# Minibinder mutations against an archaeal DUF2299 protein

The starting design was an 87-residue helical minibinder that laid its third and fourth helices across strands and loops of its target, a DUF2299 domain-containing protein from Archaea. All structures and effects described here came from a prediction model, and real binding may differ.

Target sequence: MTFCADFYEAVDELSEYVKKRYGLDVKEISRINCNEKTESELRGVIVRGKKPVIFVRAVCDGETCRIGFKFKTSAKKKHEIEELYKEEFGTTLPEFLGYKLFGDLDPVREVAPLCVVEEDLKEVERCFNKLLKILERSKVLVPPKKKVRRLEKALID

Starting binder: MEISEEELLAKLKEAYRALKEGSEDAEEELNFLLRILLDEIENDDIRWFAIELMEFAESNNTRDVQRLLELMIEMVEEEIEEERRRR

Structure prediction before any mutation:
Amino acid sequence: MTFCADFYEAVDELSEYVKKRYGLDVKEISRINCNEKTESELRGVIVRGKKPVIFVRAVCDGETCRIGFKFKTSAKKKHEIEELYKEEFGTTLPEFLGYKLFGDLDPVREVAPLCVVEEDLKEVERCFNKLLKILERSKVLVPPKKKVRRLEKALID
Amino acid sequence: MEISEEELLAKLKEAYRALKEGSEDAEEELNFLLRILLDEIENDDIRWFAIELMEFAESNNTRDVQRLLELMIEMVEEEIEEERRRR
């Protein structure tokens, strides 16, 4: 089995974490399994009730996997997210990879933080933690106050 | 907006059925729905799904389009129900 399969398992665990920590539902749109095509794919949407909050796409191309979170926001909040991204990842948000994951984004109202991981499950956990931290600090995801445990190690298992 | 949420729901279901069944007019029904969604709907969440639907339709993945329509139908049904509860 490949890194793609381990990555998919981590994304499924992230989905369960999102449901539990934020009280949101996660709906699968599509799934192309590892080794079915040159590029595998998971697509989903995080909803509050039935209202979409975040479109999610995860893609593996051999030994390199990517995951991104596309959502609507204000121009002010988008700038904040771009600065938080730079703080967490040390680089500007890569526009070309965002385009590859989600196509054209509304330049005023949409943003898609993302990360790239290569053959390292520890990097997967680090990636997911950084993305969730950006979403929480920017209030795109707001956890319930109490009883919520931090992302411990469930995403790695 | 001139179209009611109930009329929008009916159009969503018509397009969904046409695509699911592979009917001859499925493309016409989908194009008509997209025009309504982009031109006549002011609900921001519905419009956001519509933009996503347009981009998936461009990629020609019929199952992704069908799945998005299912989610939109659920969203519009919930909006209609919420409005009835407020009355």
């Amino acid at each position: 089995m490949t890194f793609c399969a381990d990555f998919y398992e981590a994304v499924d665990e992230l989905s369960e974490y999102v449901k539990k920590r934020y009280g949101l539902d996660v709906k699968e749109i599509s799934r192309i399994n590892c080794n079915e095509k040159t590029e595998s794919e998971l697509r989903g949407v995080i909803v509050r009730g039935k209202k979409p909050v975040i479109f999610v796409r995860a893609v593996c191309d051999g030994e390199t996997c990517r995951i991104g979170f596309k959502f609507k926001t204000s121009a002010k909040k988008k700038h904040e997210i771009e600065e938080l991204y730079k703080e967490e990842f040390g680089t500007t948000l890569p526009e070309f990879l965002g385009y590859k994951l989600f196509g054209d984004l509304d330049p005023v109202r949409e943003v898609a933080p993302l990360c790239v991981v290569e053959e390292d499950l520890k990097e997967v956990e680090r990636c997911f933690n950084k993305l969730l931290k950006i979403l929480e600090r920017s209030k795109v995801l707001v956890p319930p106050k109490k009883k919520v445990r931090r992302l411990e190690k469930a995403l790695i298992d | 907006m001139e179209i009611s949420e109930e009329e929008l729901l009916a159009k969503l279901k018509e397009a969904y059925r046409a695509l699911k069944e592979g009917s001859e007019d499925a493309e016409e029904e989908l194009n008509f729905l997209l025009r309504i969604l982009l031109d006549e709907i002011e609900n921001d969440d519905i419009r956001w799904f519509a933009i996503e639907l347009m981009e998936f339709a461009e990629s020609n993945n019929t199952r992704d389009v069908q799945r998005l329509l299912e989610l939109m139908i659920e969203m519009v049904e919930e909006e209609i129900e919420e409005e009835r509860r407020r009355r």

On binder helix 3, W48, F49 and F56 supplied nonpolar contacts, while D44, D45 and E52 formed salt bridges with target R109, K72 and K70, respectively. Helix 4 ran from target I29 and S30 past K27 to K50. Mutations always refer to the binder, and each mutant was built on and compared with the current lead, initially the starting design.

## W48H/L68F

W48H/L68F came out far behind in the prediction, with no reliable placement on the target. W48 had touched target P52, V53, F55 and K70 through K72, and hydrogen-bonded to E110. A smaller, more polar histidine probably could not cover that surface, though phenylalanine may also have crowded target I29, which L68 had contacted.

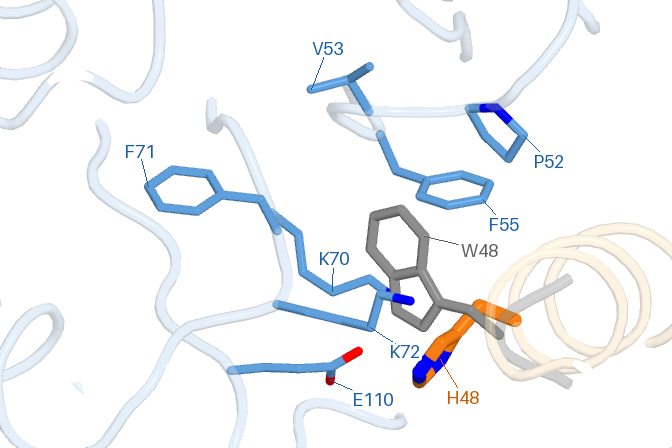
W48H near target V53, F55, F71 and E110, with the old side chain gray, the new one orange and target residues blue. The close-ups each come from a single predicted structure, whose polar contacts are dashed; a bond that most other predictions lack is treated as absent in the text.

## E52M/L68A

Computed binding fell sharply with E52M/L68A, and the model could not settle on a complex. Methionine could not keep E52's salt bridge to target K70, and alanine shortened the side chain that had met target I29. Either loss could have mattered.

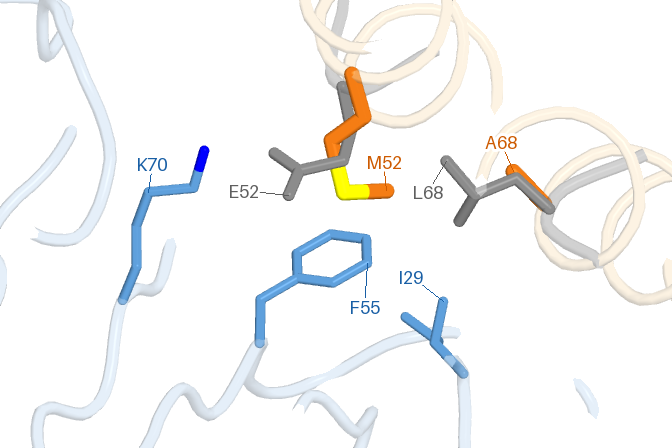
E52M/L68A laid onto the earlier design's pose, with target I29, F55 and K70.

## E55D/E74R

E55D/E74R also fell far behind, leaving the predicted pose uncertain. E55 had made no steady target contact, whereas E74 had paired with target K50. Placing arginine beside that lysine was the likelier problem, although it was not tested alone.

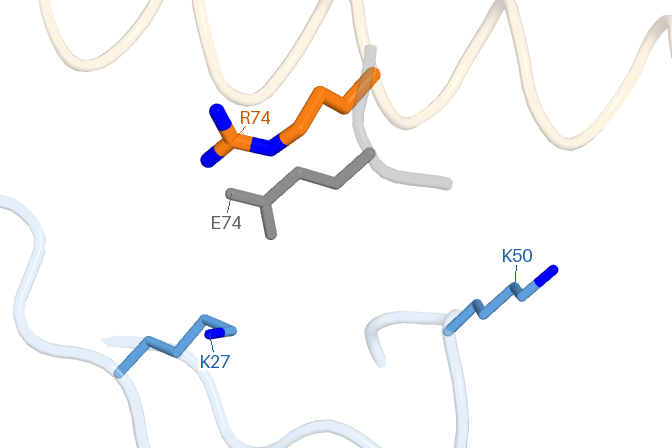
E74R with target K27 and K50.

## E55L/L71M

With E55L/L71M, computed binding went down. L55 only grazed target F102. On helix 4, M71 kept the leucine's contact with target K27 and reached I29 and V45, but binder M75 lost touch with target K50. The wider reach did not translate into a gain for the pair.

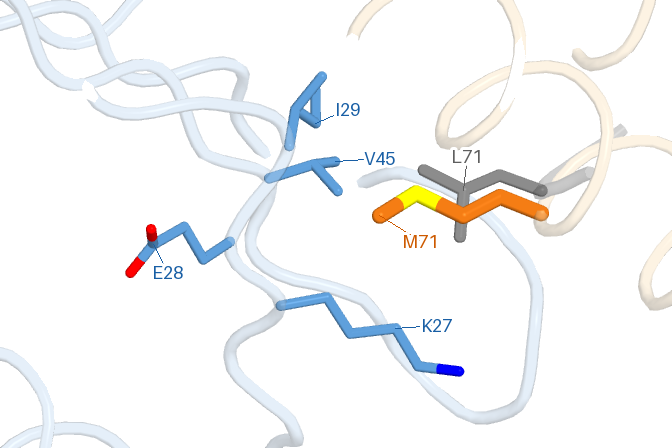
L71M with target K27, E28, I29 and V45.

## L71I

L71I came out far ahead in the prediction and became the current lead. Isoleucine rested against target K27, as leucine had. Around it, binder E74 switched its salt bridge from target K50 to K27 and D64 gained contact with target I29, while D44 lost a backbone hydrogen bond to target K72 and W48 left P52. The branch nearer the backbone may have reseated helix 4, but the contacts did not explain so large a gain.

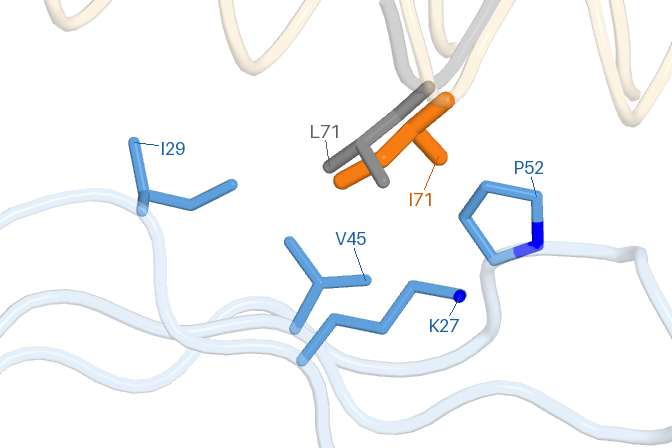
L71I with target K27, I29, V45 and P52.

## I36R/M75Y

Computed binding went up with I36R/M75Y, which was carried forward. Position 36, on helix 2, had no steady target contact before or after. In the lead, M75 had touched only target P52, while Y75 also lay against K50 and K51. A broad ring suits proline and the carbon stems of lysines, making tyrosine the likelier contributor. Binder F56 and I71 also picked up target I29 and V45, respectively.

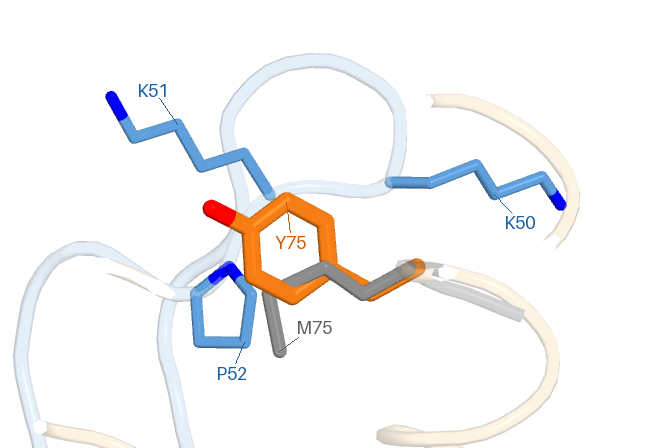
M75Y with target K50, K51 and P52.

## E28R/D64P

E28R/D64P left the prediction about level and was not kept. Binder position 28 stayed clear of the interface. P64 touched target S30 but gave up the aspartate's hydrogen bond to it and its contact with I29, suggesting that neither was essential.

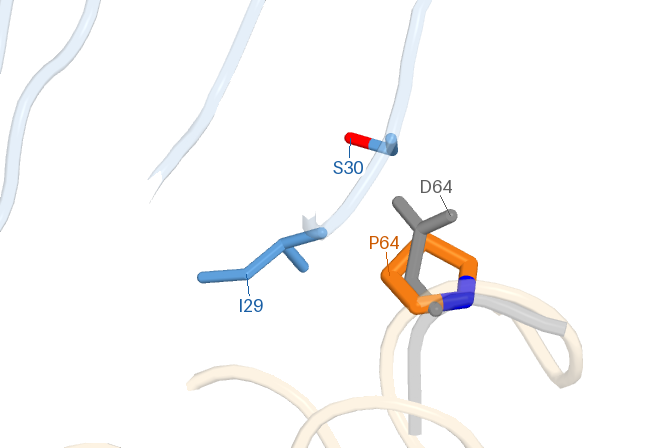
D64P with target I29 and S30.

## D44Q/E78Q

D44Q/E78Q made little difference to computed binding, so the lead stood. Q44 lost the salt bridges to target K72 and R109, merely brushing K72. Q78 stayed against target K50 and added a hydrogen bond to its backbone. The effects may have cancelled, or both may have been small.

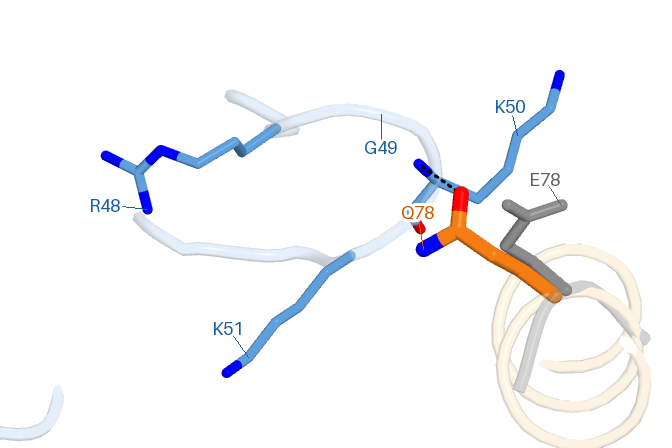
E78Q with target R48 through K51.

## F56L

F56L finished about even with the current lead in the prediction and was set aside. The helix 3 phenylalanine had rested against target I29 and R43, while leucine scarcely reached R43. The ring's contacts apparently contributed little.

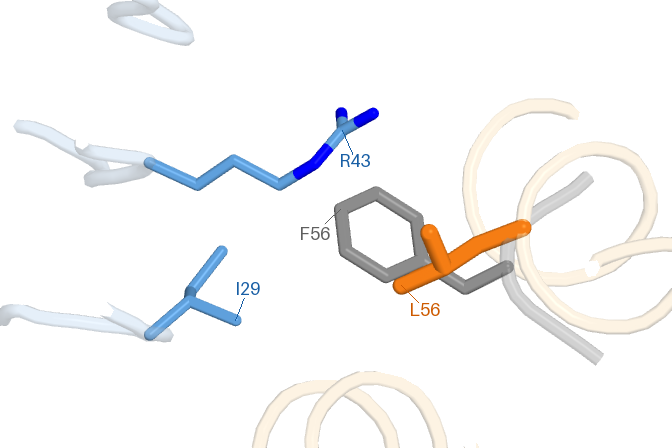
F56L with target I29 and R43.

## E52K/E74A

E52K/E74A sent computed binding steeply down, and no dependable pose emerged. E52 had paired with target K70, and E74 with both K27 and K50. The mutant removed both acids and put a positive charge where it would have faced K70, a plausibly poor match for this lysine-rich surface.

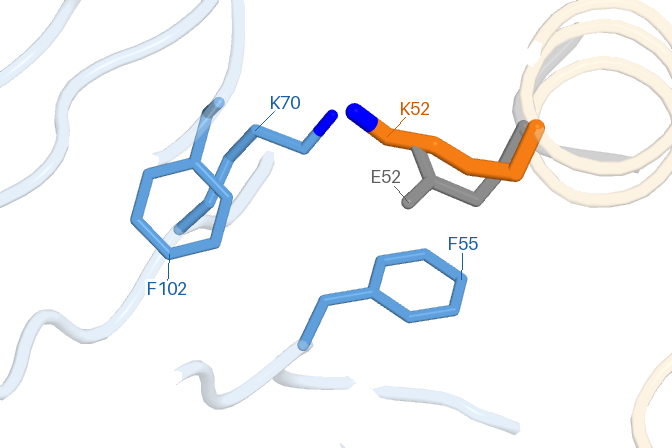
E52K laid onto the earlier design's pose, with target F55, K70 and F102.

## F49M

The prediction hardly moved with F49M, and it was not adopted. Methionine met target P52 and F55 just as phenylalanine had, so this spot on helix 3 did not seem to require an aromatic ring.

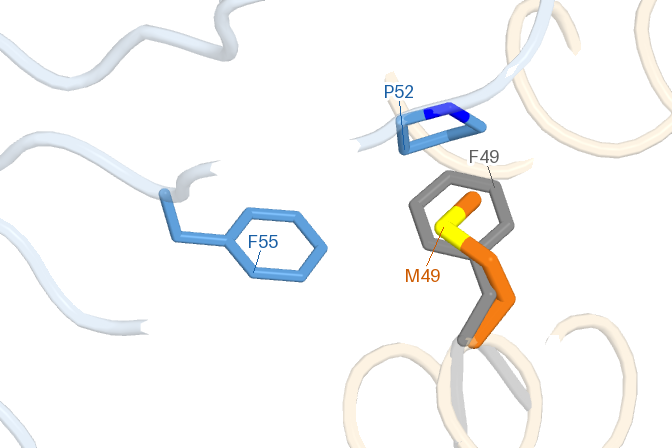
F49M with target P52 and F55.

## Y75I/E78W

Y75I/E78W landed far behind in the prediction. I75 gave up the tyrosine's contacts with target K50, K51 and P52 and only skimmed V47. W78 kept contact with target K50 and added G49, while binder D64 lost its hydrogen bond to target S30. Losing the tyrosine's coverage was a plausible cause, though the bulky tryptophan may have shared the blame.

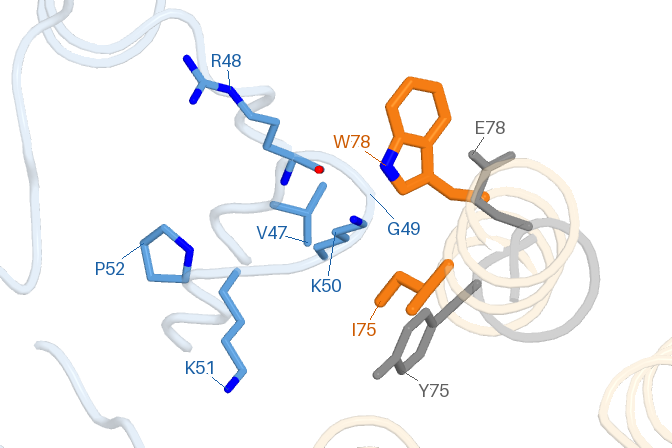
Y75I/E78W with target V47 through P52.

## D45L/I71F

Computed binding dropped heavily for D45L/I71F, which the model could not place with confidence. Leucine removed the charge that had let D45 bridge target K51 and K72. Phenylalanine may also have been too large for the space I71 had occupied against target K27 and V45.

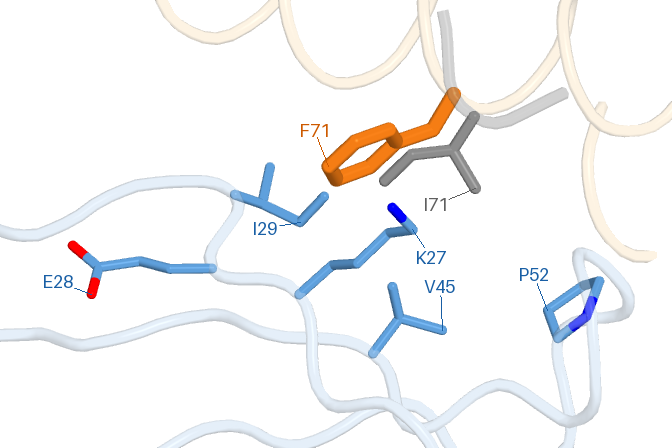
I71F with target K27, E28, I29, V45 and P52.

## D64N

D64N was roughly neutral in the prediction and did not replace the lead. Asparagine stayed against target I29 but lost the hydrogen bond to S30. As with proline, that bond appeared dispensable.

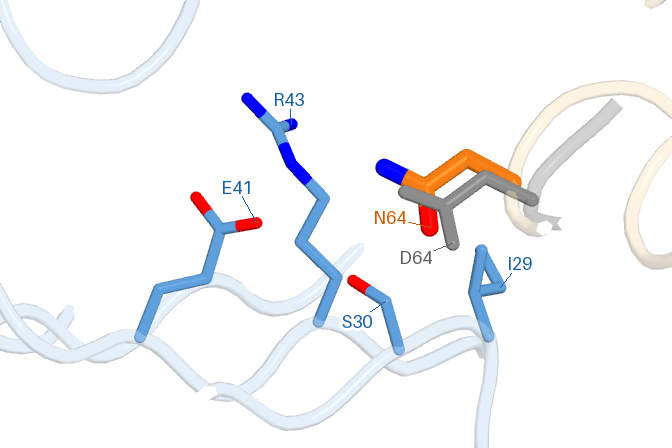
D64N with target I29, S30, E41 and R43.

## E52L/E74D

Computed binding held about steady with E52L/E74D, leaving the lead unchanged. L52 kept contact with target F55 without the salt bridge to K70, and the shorter D74 lost its lysine pairings, only just reaching target K50. Helix 3 gained contacts at target K72 and E110, while binder W48 and F49 left target F55. Lost salt bridges alone therefore seemed insufficient to explain the earlier drops involving these positions.

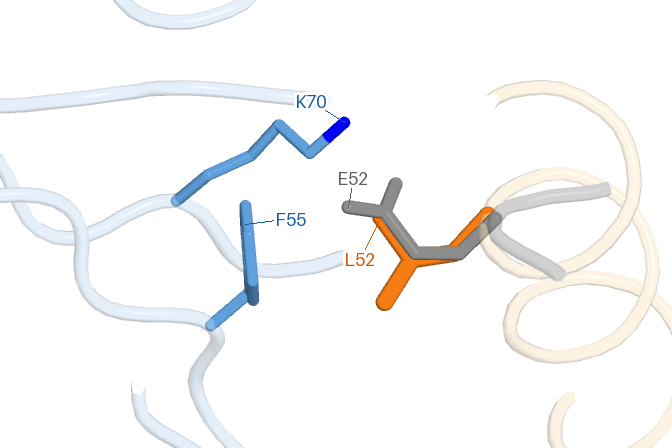
E52L with target F55 and K70.

## F49A/R67V

F49A/R67V came out ahead in the prediction and became the current lead. A49 lost target F55 and hardly touched P52. R67 had hydrogen-bonded to the backbone of target E28 but also held a positive charge near K27. Valine removed both features and kept the contact with target I29. Relief of that repulsion may have outweighed the lost contacts, though neither mutation was tested alone.

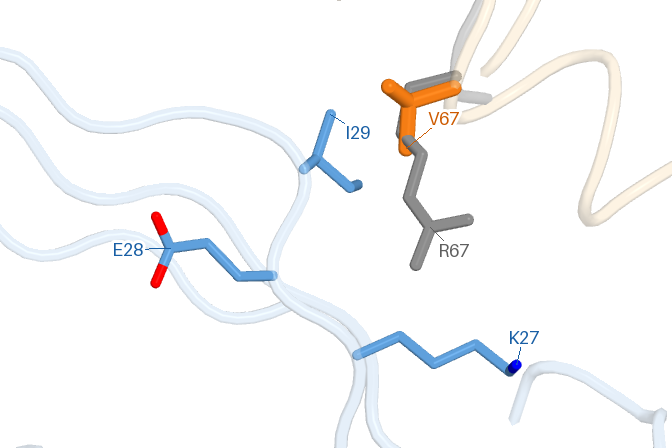
R67V with target K27, E28 and I29.

## The resulting design

The best design overall carried I36R/F49A/R67V/L71I/M75Y. It finished far ahead of the start in computed binding, with a confidently predicted interface.

Final binder: MEISEEELLAKLKEAYRALKEGSEDAEEELNFLLRRLLDEIENDDIRWAAIELMEFAESNNTRDVQVLLEIMIEYVEEEIEEERRRR

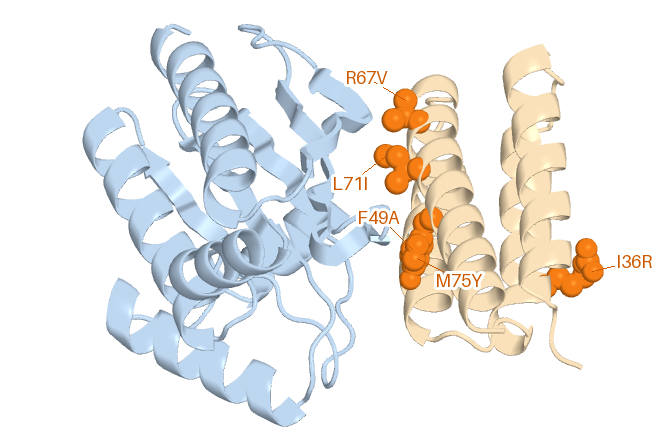
The final complex, with the target pale blue, the binder pale orange and side chains that differ from the start as orange spheres.

## What the predictions favored

The predictions favored nonpolar contacts bordered by acids facing the target's lysines. On helix 3, W48 covered target V53, F55, F71 and K72, and D45 paired with target K51 and K72. On helix 4, isoleucine at 71 against target K27 was the only gain isolated to a single mutation. Tyrosine at 75 along target K50 through P52 and a small, uncharged valine at 67 against target I29 each arrived in a favorable pair.

Binder positions 44, 49, 56 and 64 tolerated substitutions. Glutamates at 52 and 74 suited target K70 and K50, although leucine and aspartate were accepted together. The predictions argued against positive charges at those two positions, and against shrinking W48 or Y75, removing the acid at 45, replacing L68, or putting methionine or phenylalanine at 71. All of these cautions came from paired mutations, so individual blame remained uncertain.